# Design review: a nanobody against ATP synthase subunit F

The target was subunit F of a Bacillota ATP synthase, or possibly one domain of it. The site combined a helical face, where charged residues bordered a hydrophobic patch, with a neighbouring strand.

Target sequence: MKSLIISRSMDILTWLRLAGVEGFFCRNSDELKRNFKNCKDDETLGIIILTESDFKEIEEDVIKVKLSKKLPLVVTIPDKGGLKDKDFILKYVKESVGVKIS

Starting nanobody: QLQLVESGGGLVQPGGSLRLSCEASGFTVSNYYNGWYRQAPGKQRELVAFIYISGKTYYADSVKGRFTISRDNAKNTVYLQMNSLRPEDTAIYYCATYPKPSPLSARLEEYWGKGTPVTVSS

Predicted starting complex, target first:
């Protein structure tokens, strides 16, 4: 089961890639929405990760997925200004995507 | 103390109308997502109508054109207007509310009413 970040932010994608999280860069809101719609039906994905800003842009589509209670799960991470410790964000993302002991 | 109290259910003949109400306390309905679900005996609970914080609405195909979800912020109440009722609309109807999701939360926090029964029978 895979985790994937979809974002318009190259900074967050680059940073999470260093932690082994695959991602798709989106140039704009239309690409963000299209990529999310493709990924929500991908049976190989366990978790889709969005920034708060990206979530807000496609909120209706995300809420529909969350209401379905099916995989993949969708989680949001703070935008860069919301969390100041990159190591903390990386640790939490890894825990959220099931890379942890349970 | 988030509480939801549904009312307006009852027995109605096919073709009839009912208006369900969901009075909320402990929160403001316009700041939350709100939905109506129904569950017939032996069946899974299904989403019937949903209203986003923005005011946009969604309806299940089985009820489009017949049901309308709305809210009255002054009364802190969410409504489901049900017209042209059919026997297959018979179910217990539940009001649900969801706060905006927190960062890092995978699931929506959900709050439910106790349900109001609707029977459509000739």
């Amino acid at each position: 089961m895979k985790s994937l970040i979809i974002s318009r932010s190259m900074d967050i994608l680059t940073w999470l890639r260093l932690a082994g999280v695959e991602g798709f860069f989106c140039r704009n809101s239309d690409e963000l929405k299209r990529n999310f719609k493709n990924c929500k039906d991908d049976e190989t994905l366990g978790i889709i990760i969005l920034t708060e800003s990206d979530f807000k842009e496609i909120e209706e589509d995300v809420i529909k997925v969350k209401l379905s209670k099916k995989l993949p799960l969708v989680v949001t991470i703070p935008d860069k200004g919301g969390l100041k410790d990159k190591d903390f964000i990386l640790k939490y993302v890894k825990e959220s995507v099931g890379v942890k002991i349970s | 103390q988030l509480q939801l109290v549904e009312s307006g259910g009852g027995l109605v003949q096919p073709g009839g109308s009912l208006r369900l109400s969901c009075e909320a306390s402990g929160f403001t309905v316009s700041n939350y997502y709100n939905g109506w679900y129904r569950q017939a005996p032996g069946k899974q609970r299904e989403l019937v109508a949903f209203i986003y914080i923005s005011g946009k609405t969604y309806y299940a195909d089985s009820v489009k054109g017949r049901f309308t979800i709305s809210r009255d912020n002054a009364k802190n109440t969410v409504y489901l207007q049900m017209n042209s009722l059919r026997p297959e609309d018979t179910a217990i109807y539940y009001c649900a509310t969801y706060p905006k999701p927190s960062p890092l939360s995978a699931r929506l926090e959900e709050y439910w009413g106790k349900g109001t029964p609707v029977t459509v029978s000739s």

All structures and binding outcomes here came from computational prediction, not measurement. Numbering is sequential along each chain and follows no antibody scheme.

In the starting design, the first baseline, the binder's Tyr33 (CDR1), Phe50 and Tyr52 (CDR2), and Tyr98, Pro101 and Leu108 (CDR3) covered the patch formed by target Ile63 and Leu67. The CDR3 backbone hydrogen-bonded to target Lys66 and Thr76, while binder Lys56 and Glu110 formed salt bridges with target Glu60 and Lys69, respectively.

## Round 1

With p.Tyr52Phe + p.Ala106Ile, the binder ranked below the baseline in predicted binding. Binder Tyr52 had rested against target Glu60 and Ile63, and Ala106 against target Leu73. The changes removed a hydroxyl from the first and added branched bulk to the second, but no reliable pose emerged to show which mattered.

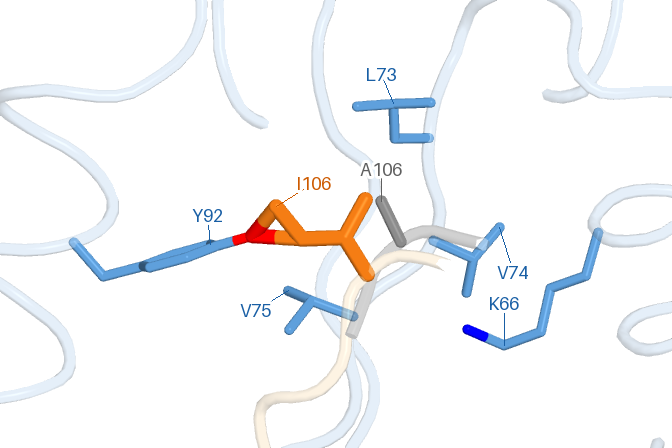
Change p.Ala106Ile near target Lys66, Leu73 and Tyr92, with the old side chain gray, the new one orange and target residues blue. In every panel, a dashed line is a polar contact in that particular model; the description keeps to bonds found in a majority of the models.

## Round 2

The pair p.Tyr52Phe + p.Leu104Ile sharply lowered predicted affinity. Binder Leu104 had shared a backbone hydrogen bond with target Thr76 and lain against target Ile77 and Tyr92. Isoleucine branches closer to the backbone and may have disturbed that pairing, although the pose was uncertain and the lost hydroxyl could also have contributed.

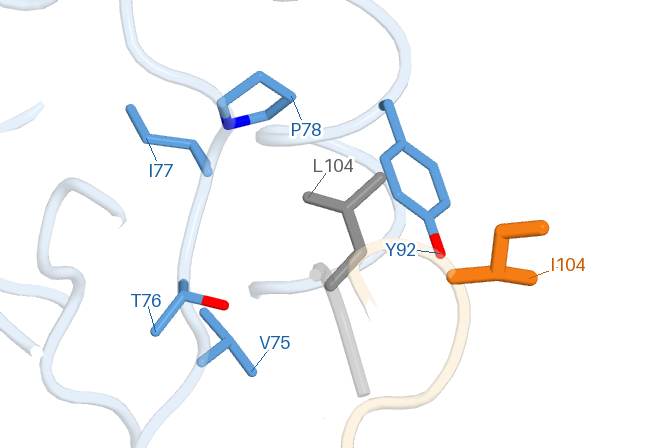
Change p.Leu104Ile, overlaid on the baseline pose, near target Thr76, Ile77 and Tyr92.

## Round 3

The p.Ser105Phe + p.Arg107Glu variant was predicted to bind far worse than the baseline. In CDR3, the Ser105 backbone had bonded to target Lys66, while Arg107 only grazed target Lys69. Without a dependable pose, the effects of aromatic bulk and charge reversal remained unexplained.

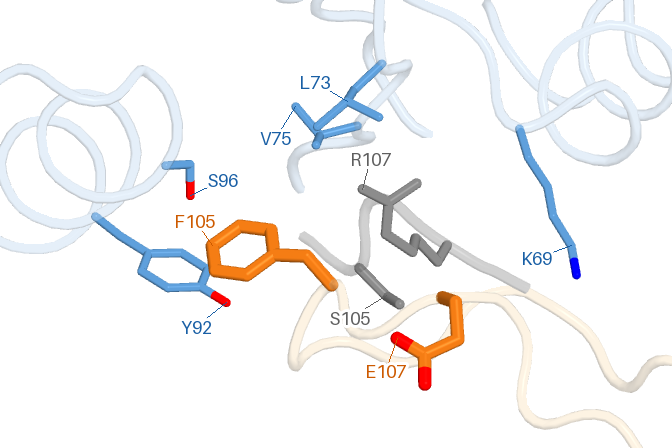
Changes p.Ser105Phe + p.Arg107Glu, overlaid on the baseline pose, near target Lys69, Leu73 and Tyr92.

## Round 4

With p.Tyr58Asp + p.Ser102Gly, predicted binding rose above the baseline, and both changes were carried forward. In CDR2, Tyr58 had made no stable contact, whereas aspartate formed a salt bridge with target Lys64. That charge pair plausibly explained the gain. Binder residue 102 only brushed target Thr76 before and after, though glycine's flexibility may have helped too.

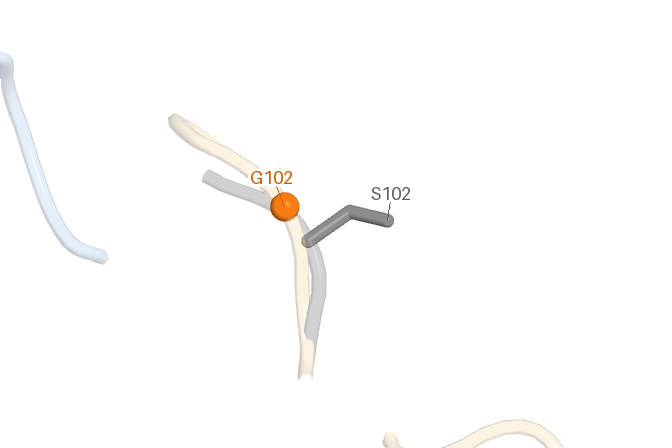
Change p.Ser102Gly, with no target residue near enough to be drawn.

## Round 5

Introducing p.Tyr52Trp + p.Ser105Tyr lowered modelled affinity. Binder Trp52 retained target Glu60 and Ile63 and reached Lys64, while binder Tyr105 kept the backbone bond to target Lys66. However, binder Asp58 lost its salt bridge and Phe50 its contact with target Ile63, suggesting that the larger tryptophan displaced useful neighbours.

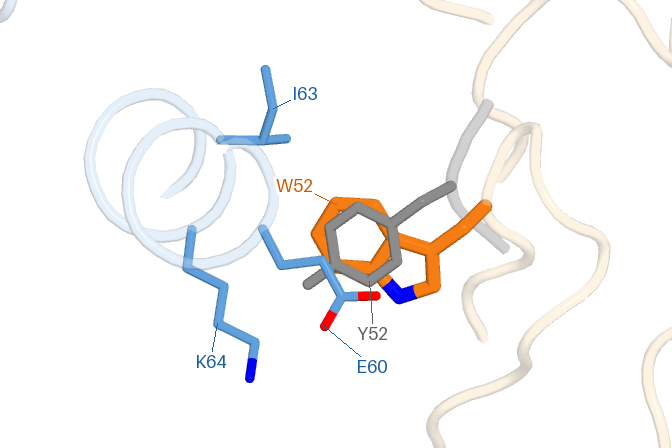
Change p.Tyr52Trp near target Glu60, Ile63 and Lys64.

## Round 6

Against the baseline, the computed binding of p.Ser105Met + p.Leu108Tyr was far worse. Binder Leu108 had nestled among target Ile63, Lys66 and Leu67, where a longer, rigid tyrosine may not have fitted. The variant could not be placed reliably, and methionine's part remained unknown.

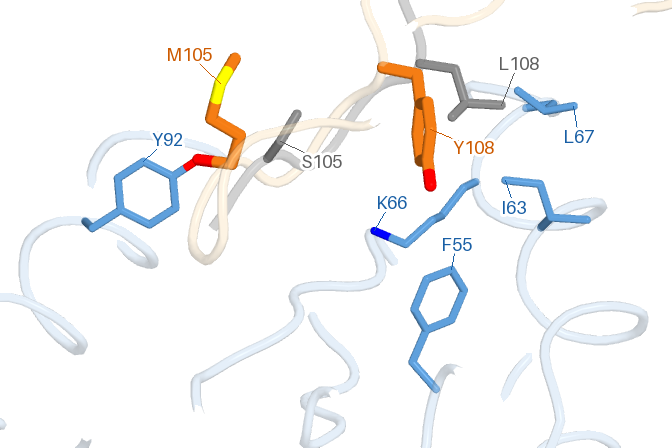
Changes p.Ser105Met + p.Leu108Tyr near target Ile63, Lys66, Leu67 and Tyr92.

## Round 7

With p.Ala106Ile + p.Glu110Gln, the binder fell far below the baseline in predicted binding. Binder Ile106 preserved alanine's contacts and added target Tyr92, and binder Leu104 gained target Ile89. Neutral Gln110, however, gave up the binder's salt bridge to target Lys69. The extra packing apparently could not replace that charge pair.

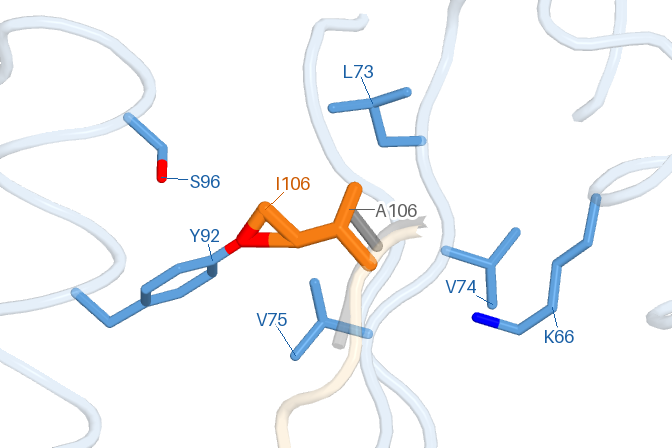
Change p.Ala106Ile near target Lys66, Leu73 and Tyr92.

## Round 8

Together, p.Pro101Asn + p.Glu110Arg greatly reduced expected affinity. Binder Pro101 had pressed against target Phe55 and Lys66, and asparagine lacked its rigid, nonpolar ring. Arginine replaced the acidic partner of target Lys69 with a like charge. Either could have hurt, but no trustworthy pose resulted.

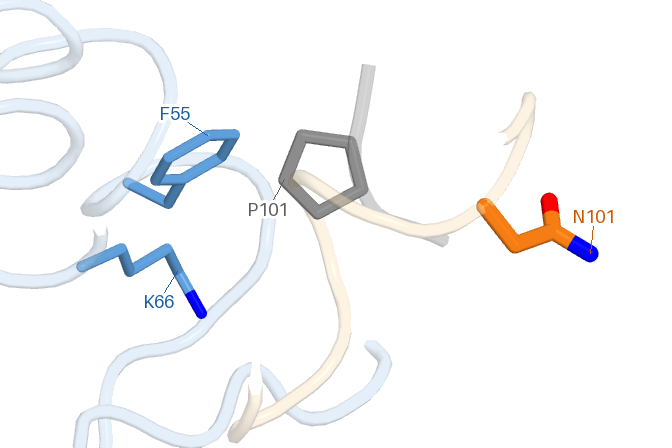
Change p.Pro101Asn near target Phe55 and Lys66.

## Round 9

The p.Tyr52Arg + p.Ser105Tyr variant was predicted to be a far weaker binder than the baseline. Its placement was uncertain. Arginine might have complemented target Glu60, but probably covered target Ile63 less well than the binder's Tyr52 ring had. The bulky tyrosine at binder position 105 may have added to the loss.

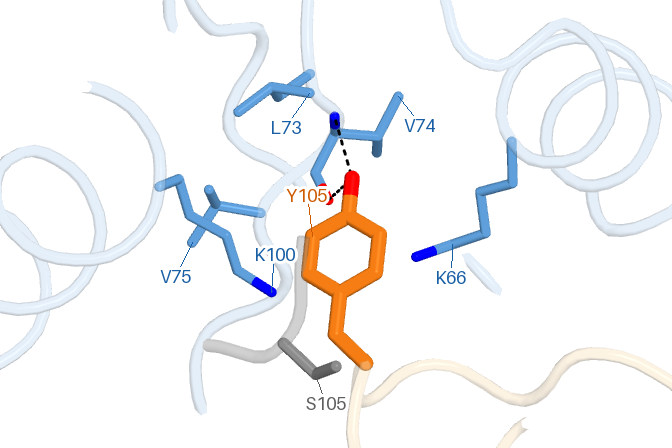
Change p.Ser105Tyr near target Lys66, Leu73, Val74 and Val75.

## Round 10

With p.Pro103Gly + p.Leu104Ile, modelled binding ranked below the baseline. Binder Ile104 still touched target Tyr92 but lost the backbone pairing with Thr76, and binder Pro101 left target Phe55. New contacts from binder Tyr52 and Ser54 to target Glu59 seemingly did not compensate. A flexible glycine beside a branched isoleucine may have reshaped CDR3.

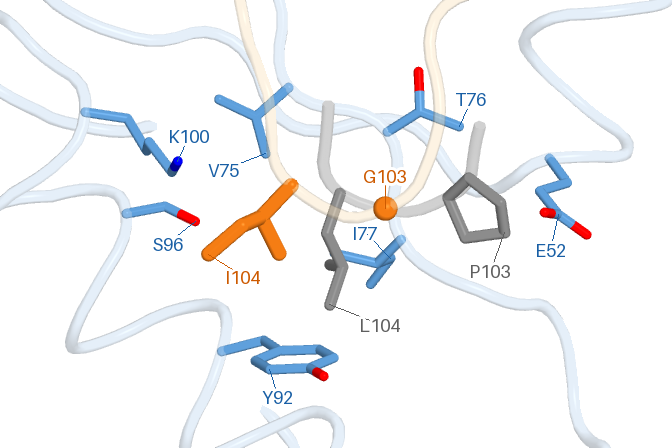
Changes p.Pro103Gly + p.Leu104Ile near target Glu52, Thr76 and Tyr92.

## Round 11

The changes p.Tyr33Thr + p.Lys56Arg cut predicted affinity steeply. Binder Tyr33 had hydrogen-bonded to target Glu59 and covered Ile63, and threonine was probably too short to do both. Arginine conserved the charge of binder Lys56, making it the less likely cause, though no convincing pose confirmed this.

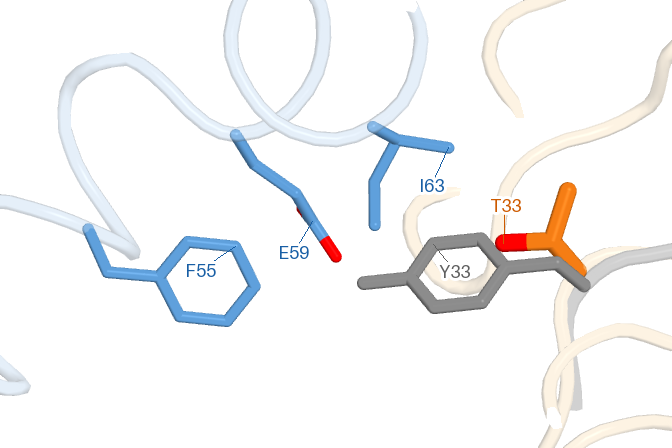
Change p.Tyr33Thr, overlaid on the baseline pose, near target Phe55, Glu59 and Ile63.

## Round 12

The predicted binding of p.Tyr98Phe + p.Leu104Gly was about equivalent to the baseline, which stayed in place. Binder Phe98 met target Leu67 as tyrosine had. Binder Gly104 lost leucine's packing against target Phe88 and Tyr92, but kept the backbone bond to Thr76 and added one to Ser96. Binder Pro103 now lay against target Glu52 and Tyr92, and binder Lys100 against target Phe55. Leucine's side chain thus seemed dispensable when the backbone pairing survived and neighbours filled in.

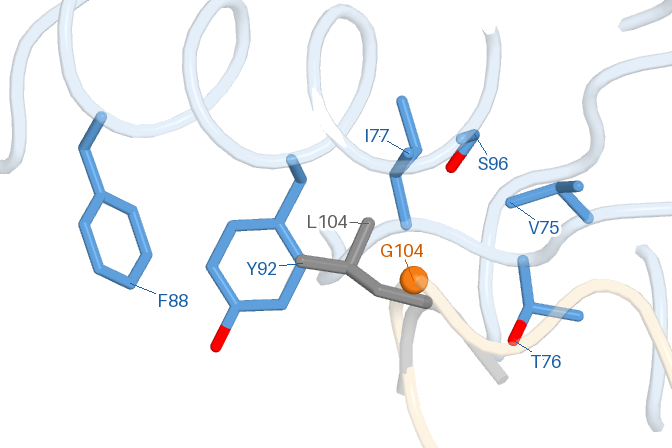
Change p.Leu104Gly near target Thr76, Phe88, Tyr92 and Ser96.

## Round 13

With p.Tyr52Asn + p.Pro101Asp, expected binding dropped far below the baseline. Both changes put small polar groups where binder rings had covered hydrophobic surface, at target Ile63 and Phe55. Burying such groups is costly, a plausible explanation in the absence of a reliable pose.

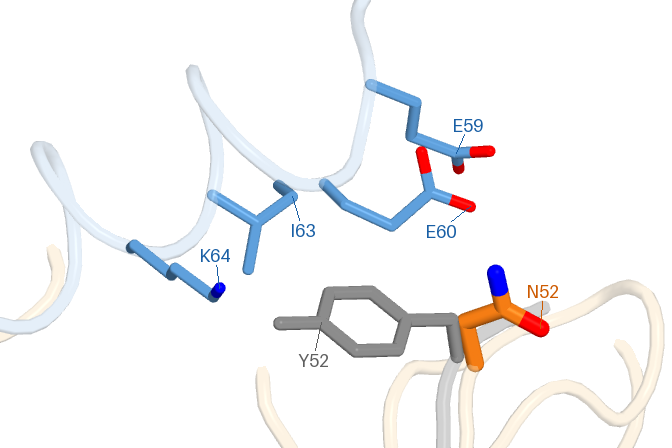
Change p.Tyr52Asn, overlaid on the baseline pose, near target Glu59, Glu60, Ile63 and Lys64.

## Round 14

Combining p.Ser54His + p.Tyr98Lys markedly lowered computed affinity and left the pose unresolved. Binder Tyr98 had leaned on target Leu67, and lysine probably suited neither that nonpolar surface nor the adjacent Lys66. Binder Ser54 had only skimmed target Glu59 and Glu60, though histidine could have crowded them.

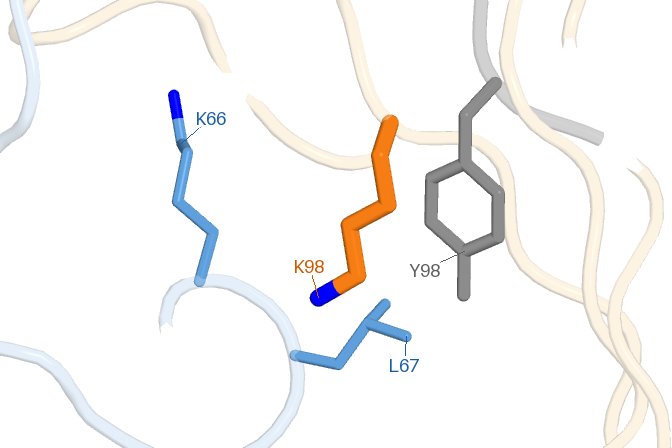
Change p.Tyr98Lys near target Lys66 and Leu67.

## Round 15

The p.Lys56Ser + p.Lys100Pro variant was predicted to bind better and became the baseline. Binder Lys56 had by then rested against target Glu60 without a salt bridge, and the shorter serine made a hydrogen bond there. Binder Pro100 made no lasting contact, so any benefit from it presumably came from stiffening CDR3 or removing a charge.

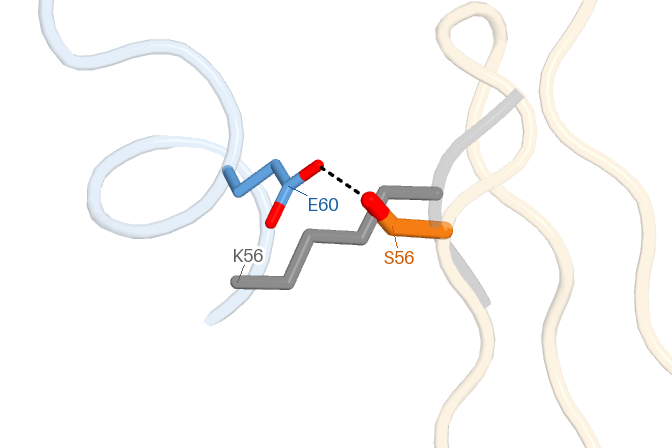
Change p.Lys56Ser near target Glu60.

## Round 16

With p.Pro103Ser + p.Glu110Gln, the binder ranked far beneath the baseline in predicted binding. No firm pose emerged. Binder Pro103 had made only glancing contacts but may have shaped the loop. Glutamine again removed the charge facing target Lys69, strengthening the inference that this salt bridge mattered.

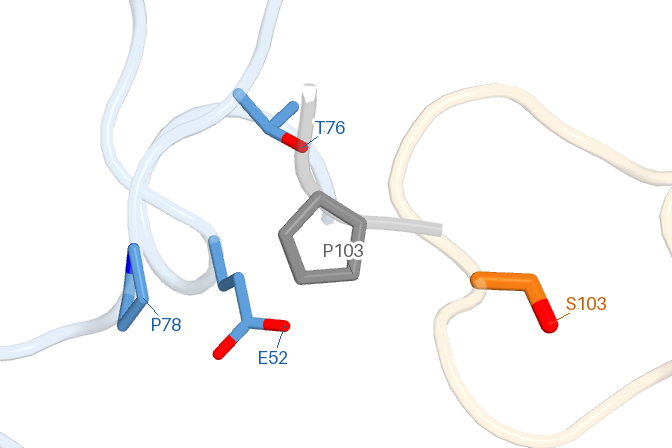
Change p.Pro103Ser, overlaid on the baseline pose, near target Glu52, Thr76 and Pro78.

## Round 17

The pair p.Tyr32Arg + p.Ser105Gln raised predicted affinity, and both changes were kept. CDR1 residue 32 had no consistent target contact in either form, and binder Gln105 simply maintained the backbone bond to target Lys66. The contacts did not explain the gain.

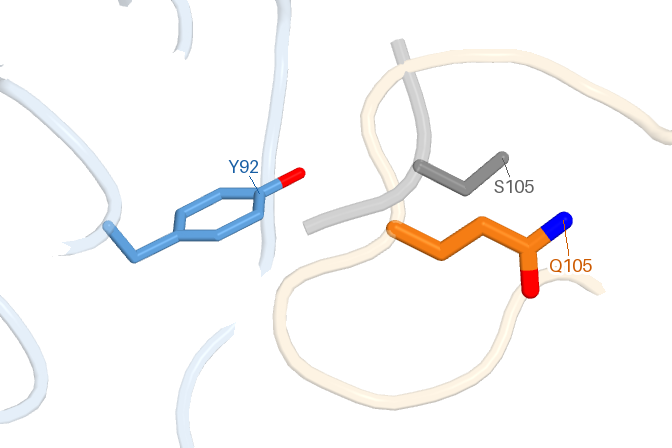
Change p.Ser105Gln near target Tyr92.

## The resulting design and the target's preferences

The best design carried p.Tyr32Arg + p.Lys56Ser + p.Tyr58Asp + p.Lys100Pro + p.Ser102Gly + p.Ser105Gln. It was predicted to bind far better than the start, with moderate confidence in its interface.

Final nanobody: QLQLVESGGGLVQPGGSLRLSCEASGFTVSNRYNGWYRQAPGKQRELVAFIYISGSTDYADSVKGRFTISRDNAKNTVYLQMNSLRPEDTAIYYCATYPPPGPLQARLEEYWGKGTPVTVSS

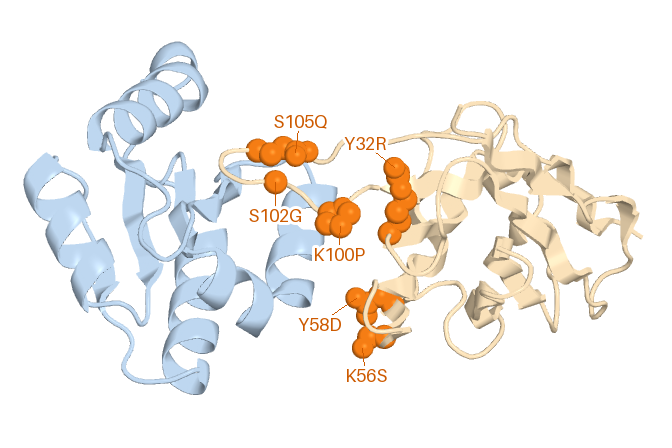
The final complex, with the target pale blue, the binder pale orange and side chains differing from the start as orange spheres.

Because changes came in pairs, preferences at single positions remained inferences. Over target Phe55, Ile63 and Leu67, the predictions favored a closely fitted core: binder Tyr33, Phe50 and Tyr52, an aromatic ring at 98, Pro101 and Leu108. Designs that put charged, small polar or bulkier residues into this core fared worse.

At the rim, they favored acidic binder residues at 58 and 110, facing target Lys64 and Lys69, and small hydrogen-bond donors at 54 and 56, facing target Glu60. In CDR3, they favored backbone bonds from binder 104 to target Thr76 and from binder 105 and 106 to target Lys66, with leucine (or possibly glycine) at 104, glutamine or serine at 105, and alanine at 106. The predictions argued against isoleucine at binder 104 or 106, aromatics or methionine at 105, replacing Pro103, and any loss of the negative charge at 110.